Mutational analysis of a minibinder against a Bacillus Group-Specific protein

The target was a Group-Specific protein from Bacillus, and the sequence used may represent one domain of it.

Target sequence: MNLVGIENLVLPEDAELAKSLRNKKENYIKNQFLLTRIASKKNVEGKTKEFYEACKEYEACGEKAKECDKQLKELIFKKKENDRVQHVVERMREVGIKEDVIQKVLYK

The binding site was a helical surface of aromatic and polar side chains, faced by helices 3 and 4 of a 73-residue minibinder. All structures were computed, and every binding outcome was inferred from them without measurement.

Starting design: SGKEELLRLALEAVADLGGPRRRRAEREMRRIVEESEGMSDEEVSYRLAAVIMRLAGPEHLVRYTRAVKAASQ

On binder helix 3, E43 formed a salt bridge with target R37, and Y46 lay against target R37 and S40. Binder R47 and A50 met target F33, with A50 also touching target T36, while binder M53 rested on target C55 and Y58. On helix 4, binder P58, L61 and V62 gathered around target F51. Binder T65 touched target S40 and hydrogen-bonded to target N43, and binder K69 hydrogen-bonded to the backbone of target V44. Each variant was made from, and compared with, the best binder so far, called the working design.

Variant 1. Mutating Y to W at position 46 decreased predicted affinity. The tyrosine on helix 3 had lain against target R37 and S40, and with tryptophan the model found no reliable binding arrangement. The larger ring may have fitted poorly beside these polar residues. The starting design was kept.

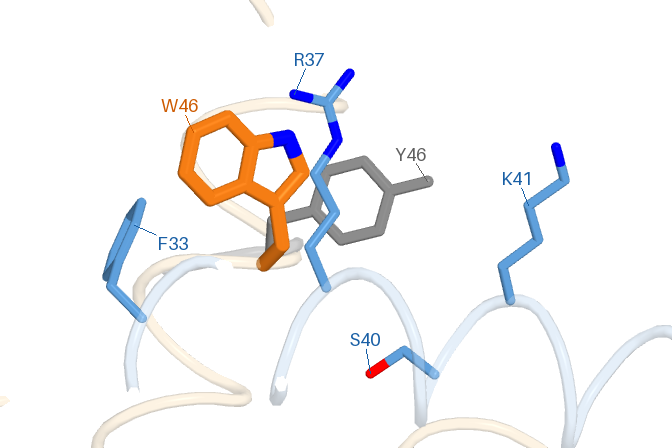
Y to W at position 46, with the old side chain in gray, the new one in orange, and target F33, R37, S40 and K41 in blue. These views use one predicted model apiece and draw its polar contacts as dashes; the text goes by what most predictions agree on, which may be fewer bonds.

Variant 2. Y to F at position 46 and K to G at position 69 made binding less likely, by the model. The first mutation removed a hydroxyl near target R37 and S40. The second removed the side chain that reached the backbone of target V44, and glycine also tends to destabilize helices. The complex was not confidently predicted, neither mutation could be singled out, and both were dropped.

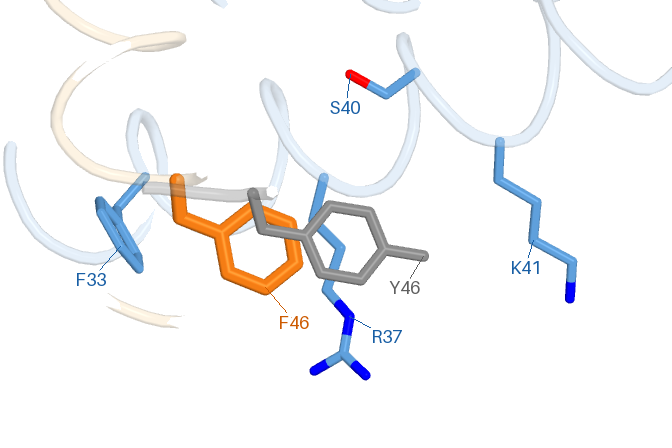
Y to F at position 46, beside target F33, R37, S40 and K41.

Variant 3. With R to K at position 47 and L to F at position 61, predicted affinity fell. Binder R47 had lain on target F33 and binder L61 on target F51, but the variant could not be placed reliably. Lysine lacks the flat guanidinium group that can stack on a ring, and phenylalanine is bulkier than leucine, so either could have disturbed the fit. Neither was kept.

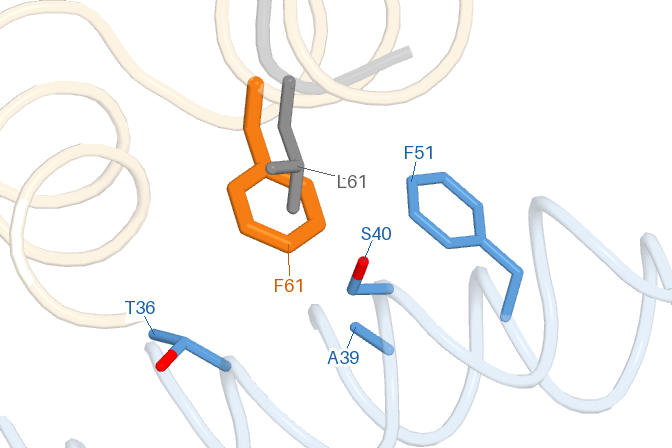
L to F at position 61, near target T36, A39, S40 and F51.

Variant 4. Combining A to V at position 50 with L to Y at position 61 lowered the modelled likelihood of binding. The alanine had sat against target F33 and T36, and the leucine against target F51. Both replacements added bulk, which suggested crowding, although no dependable complex was available to confirm it. The working design was unchanged.

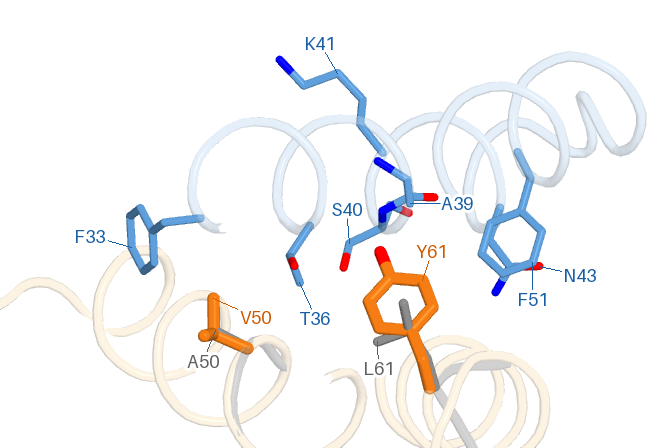
L to Y at position 61 and A to V at position 50, overlaid on the earlier design's pose, with target residues including F33, T36 and F51.

Variant 5. V to Y at position 62 greatly increased predicted affinity. The valine on helix 4 had touched only target F51, whereas the tyrosine also lay against target N43 and made a backbone hydrogen bond with it. Binder E59 gained contact with target Y52 and binder R66 with target N43. Binder P58 shifted from target F51 to C55, and binder Y46 lost target S40. The larger side chain probably seated helix 4 more fully against the site. This variant became the working design.

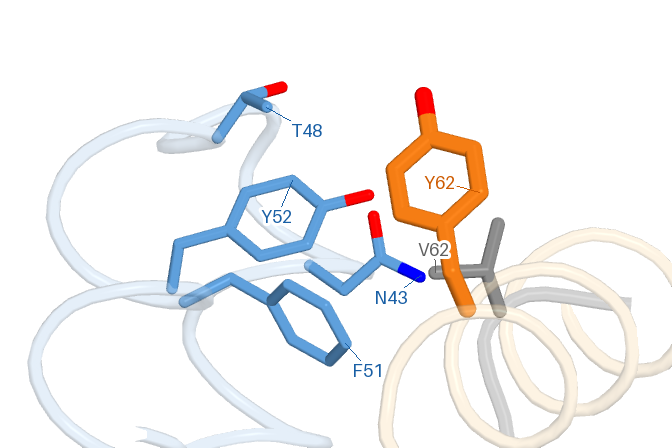
V to Y at position 62, with target N43, T48, F51 and Y52.

Variant 6. M to Y at position 53, together with Y to L at position 62, left the design far less likely to bind, by the model. No credible interface remained. A rigid ring may not have fitted where the flexible methionine met target C55 and Y58, or leucine may have failed to replace the tyrosine at target N43 and F51. Both mutations were discarded.

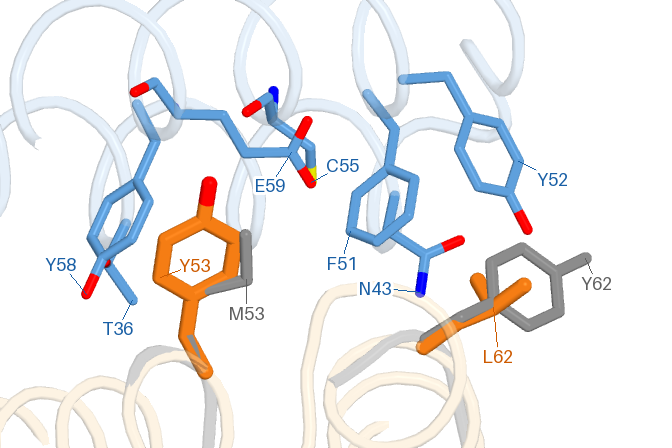
M to Y at position 53 and Y to L at position 62, overlaid on the earlier design's pose, with target residues including N43, F51, C55 and Y58.

Variant 7. After M to V at position 53 and L to F at position 61, predicted affinity dropped sharply. The binder's placement became uncertain. Valine was possibly too short to reach target C55 and Y58, while phenylalanine may have crowded the space that leucine occupied against target T36 and F51. Variant 5 remained the working design.

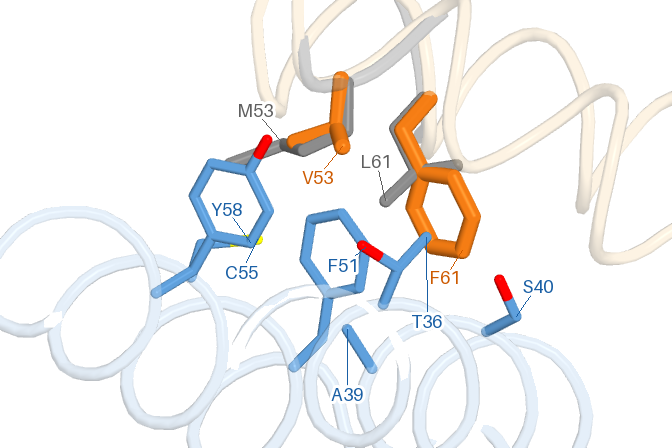
L to F at position 61 and M to V at position 53, overlaid on the earlier design's pose, with target residues including T36, F51, C55 and Y58.

Variant 8. E to A at position 12 and R to D at position 66 caused a large decrease in predicted affinity. Binder E12, on helix 1, had no consistent contact with the target, while binder R66 had leaned on target N43. A short, charged aspartate might have lost that contact, but an effect of position 12 on the binder's fold was also possible. Without a trustworthy complex, the contacts did not settle the cause. Neither mutation was retained.

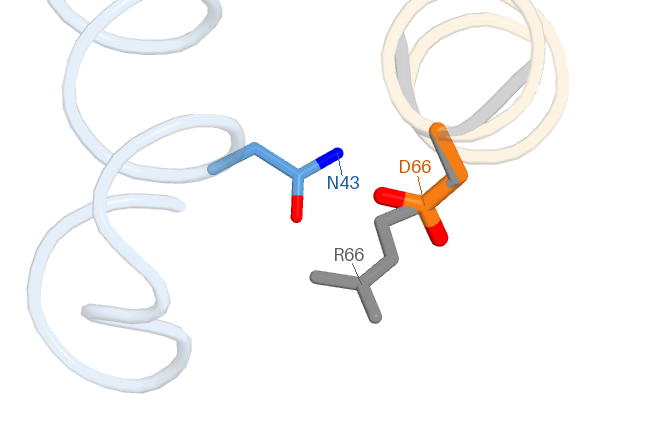
R to D at position 66, overlaid on the earlier design's pose beside target N43.

Variant 9. The model rated A to Y at position 49, paired with L to H at position 61, as far less likely to bind. Binder A49 on helix 3 had only grazed target T36 and S40, which need not have meant there was room for tyrosine. Histidine put a polar ring where leucine had met target T36 and F51. Either could explain why no clear binding mode emerged, and both were set aside.

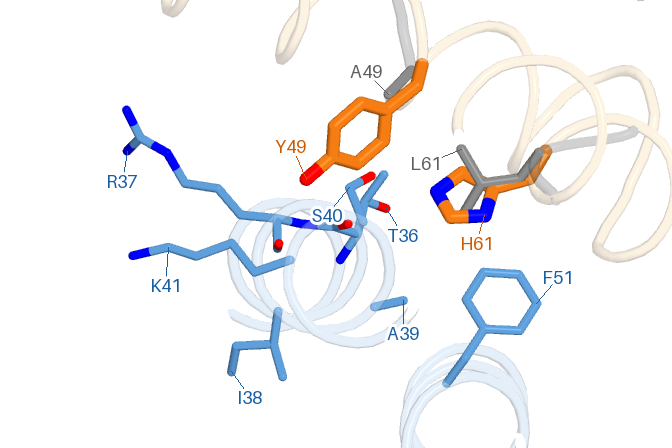
L to H at position 61 and A to Y at position 49, overlaid on the earlier design's pose, with target residues including T36, S40 and F51.

Variant 10. With Y to D at position 46 and R to N at position 66, predicted affinity increased. Binder D46 kept the contact with target R37 and added a salt bridge to it. Binder N66 hydrogen-bonded to target N43, which the arginine had merely touched. Each mutation gave a polar target residue a complementary partner, a plausible source of the gain, though their shares could not be separated. Both entered the working design.

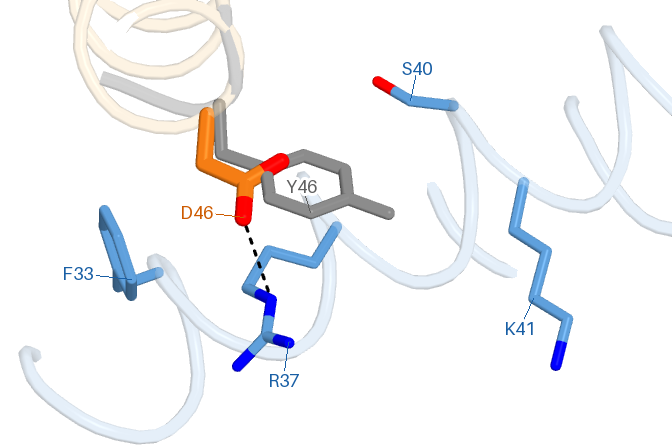
Y to D at position 46, with target F33, R37, S40 and K41.

Variant 11. Y to I at position 62 and K to A at position 69 made binding more likely, by the model. Binder I62 still lay against target N43 and F51, and binder A69 against target V44, but both positions lost their hydrogen bonds. Binder M53 gained target T36, binder P58 returned from target C55 to F51, and binder E59 left target Y52. A closer nonpolar fit may have outweighed the lost bonds, and alanine generally favors helices. The pair was carried forward.

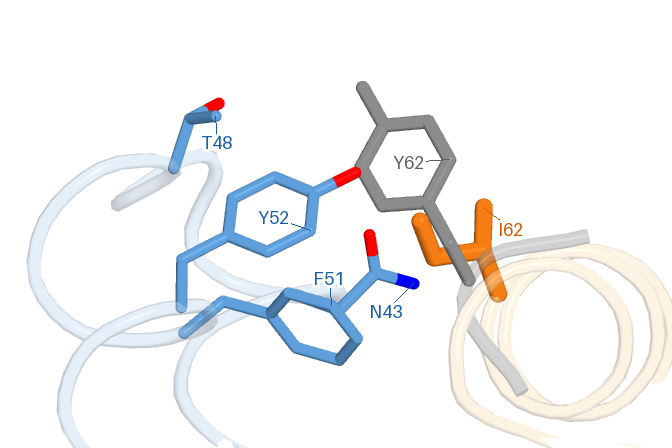
Y to I at position 62, with target N43, T48, F51 and Y52.

Variant 12. M to S at position 53 plus T to H at position 65 reduced predicted affinity greatly, leaving no well-defined complex. Serine was probably too small and polar to cover target T36, C55 and Y58 as methionine had. Histidine replaced a compact threonine that had touched target S40 and hydrogen-bonded to target N43. Either change could have been responsible, and variant 11 stayed the working design.

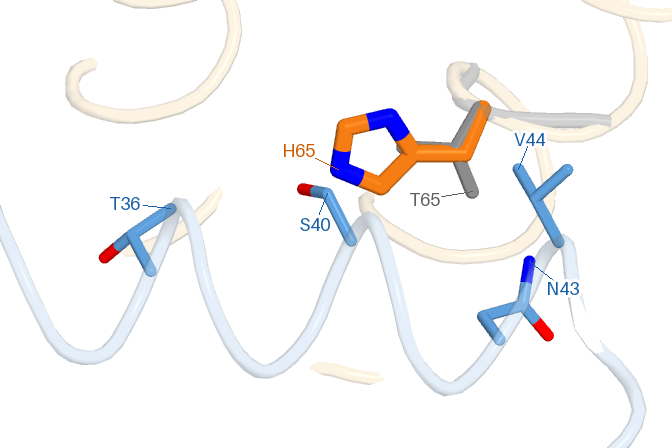
T to H at position 65, overlaid on the earlier design's pose near target T36, S40, N43 and V44.

Variant 13. M to V at position 53, made alone, rendered the design far less likely to bind, by the model. Methionine had spanned target T36, C55 and Y58, and this single mutation was enough to leave the binder without a reliable placement. The result suggested that the patch needed a reach and flexibility that the short, branched valine lacked, despite being hydrophobic. Methionine was retained.

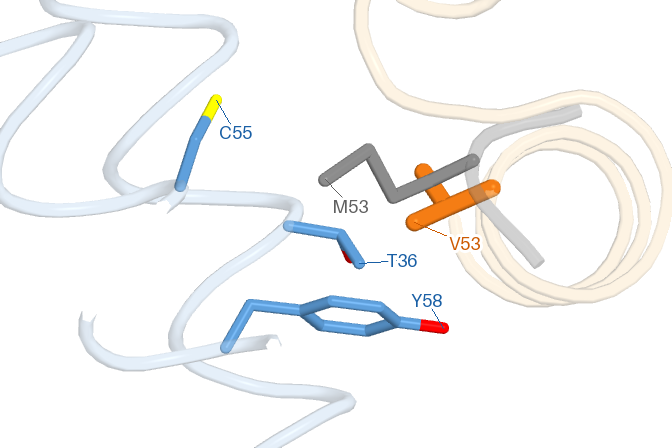
M to V at position 53, facing target T36, C55 and Y58.

Variant 14. D to Y at position 46 and I to V at position 62, which restored two starting residues, decreased predicted affinity. Binder Y46 still touched target R37 but lacked the aspartate's salt bridge and its contact with target F33. Binder V62 kept target N43 and F51, while neighboring binder L61 lost F51. The missing charge pair, looser packing around that ring, or both could account for the decline. The working design was unchanged.

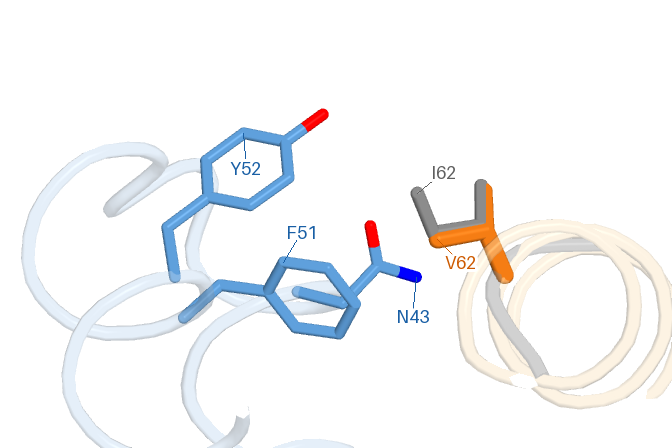
I to V at position 62, beside target N43, F51 and Y52.

Variant 15. Following R to Y at position 54 and T to Q at position 65, predicted affinity fell steeply. Position 54, on helix 3, only brushed target Y58 with either residue. Binder Q65 hydrogen-bonded to target S40 instead of N43, while binder L61 lost target F51 and binder A69 lost target V44. The longer glutamine may have displaced helix 4, although its effect was not isolated. Neither mutation was kept.

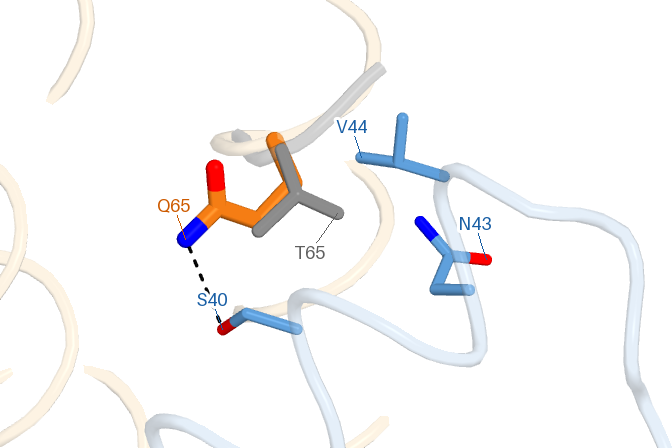
T to Q at position 65, with target S40, N43 and V44.

Variant 16. I to V at position 62 with T to Y at position 65 made binding much less likely in the model, which could not position the binder with confidence. Valine offered less surface to target N43 and F51, and tyrosine was plausibly too large for the threonine's place beside target S40 and N43. The pair was dropped.

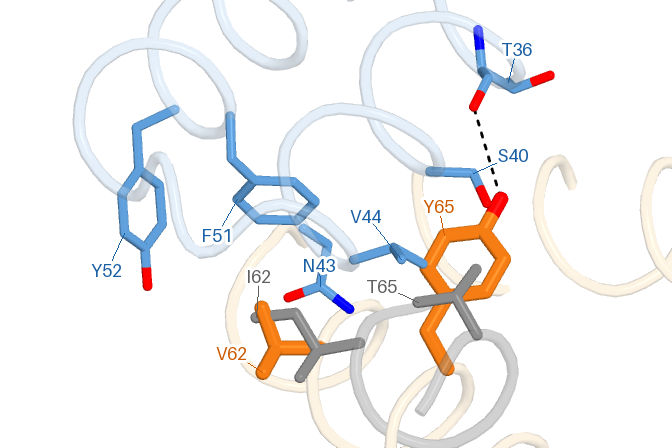
T to Y at position 65 and I to V at position 62, with target residues including S40, N43, V44 and F51.

Variant 17. Mutating P to W at position 58 lowered predicted affinity. The proline on helix 4 had touched only target F51, and tryptophan also reached target Y52 and C55. However, binder L61 lost its contact with F51, so the large ring may have widened its own footprint at the expense of nearby packing. Proline was retained.

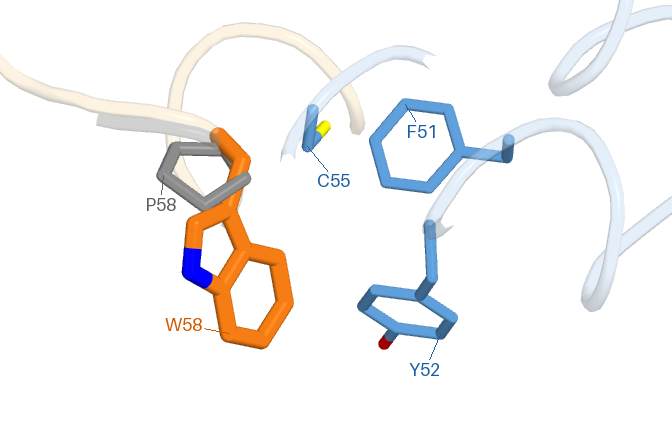
P to W at position 58, against target F51, Y52 and C55.

The best design overall was variant 11, whose predicted affinity was far higher than that of the starting design and whose interface was modelled with confidence. It carried Y to D at position 46, V to I at position 62, R to N at position 66 and K to A at position 69.

Final design: SGKEELLRLALEAVADLGGPRRRRAEREMRRIVEESEGMSDEEVSDRLAAVIMRLAGPEHLIRYTNAVAAASQ

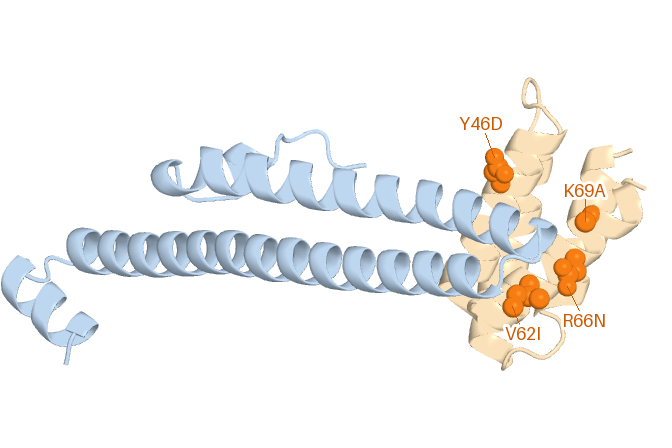
The whole final complex, with the target in pale blue, the binder in pale orange and the side chains that differ from the start as orange spheres.

The predictions favored a binder that covered the target's aromatic residues with moderately sized side chains and matched its polar residues with short partners. On helix 3, this meant a long, flexible methionine at position 53 across target T36, C55 and Y58, and an aspartate at 46 opposite target R37, with binder R47 and A50 on target F33. On helix 4, nonpolar P58, L61 and I62 surrounded target F51, and tyrosine also served better than valine at 62. Binder T65 and N66 supplied hydrogen bonds to target N43, and alanine at 69 sufficed against target V44. The support for binder D46, N66, I62 and A69 came from paired mutations.

The clearest choices to avoid, by the model, were valine at 53 and tryptophan at 46 or 58, each tested alone. Rings at 61 and larger residues at 65 were also consistently disfavored, though always alongside a second mutation.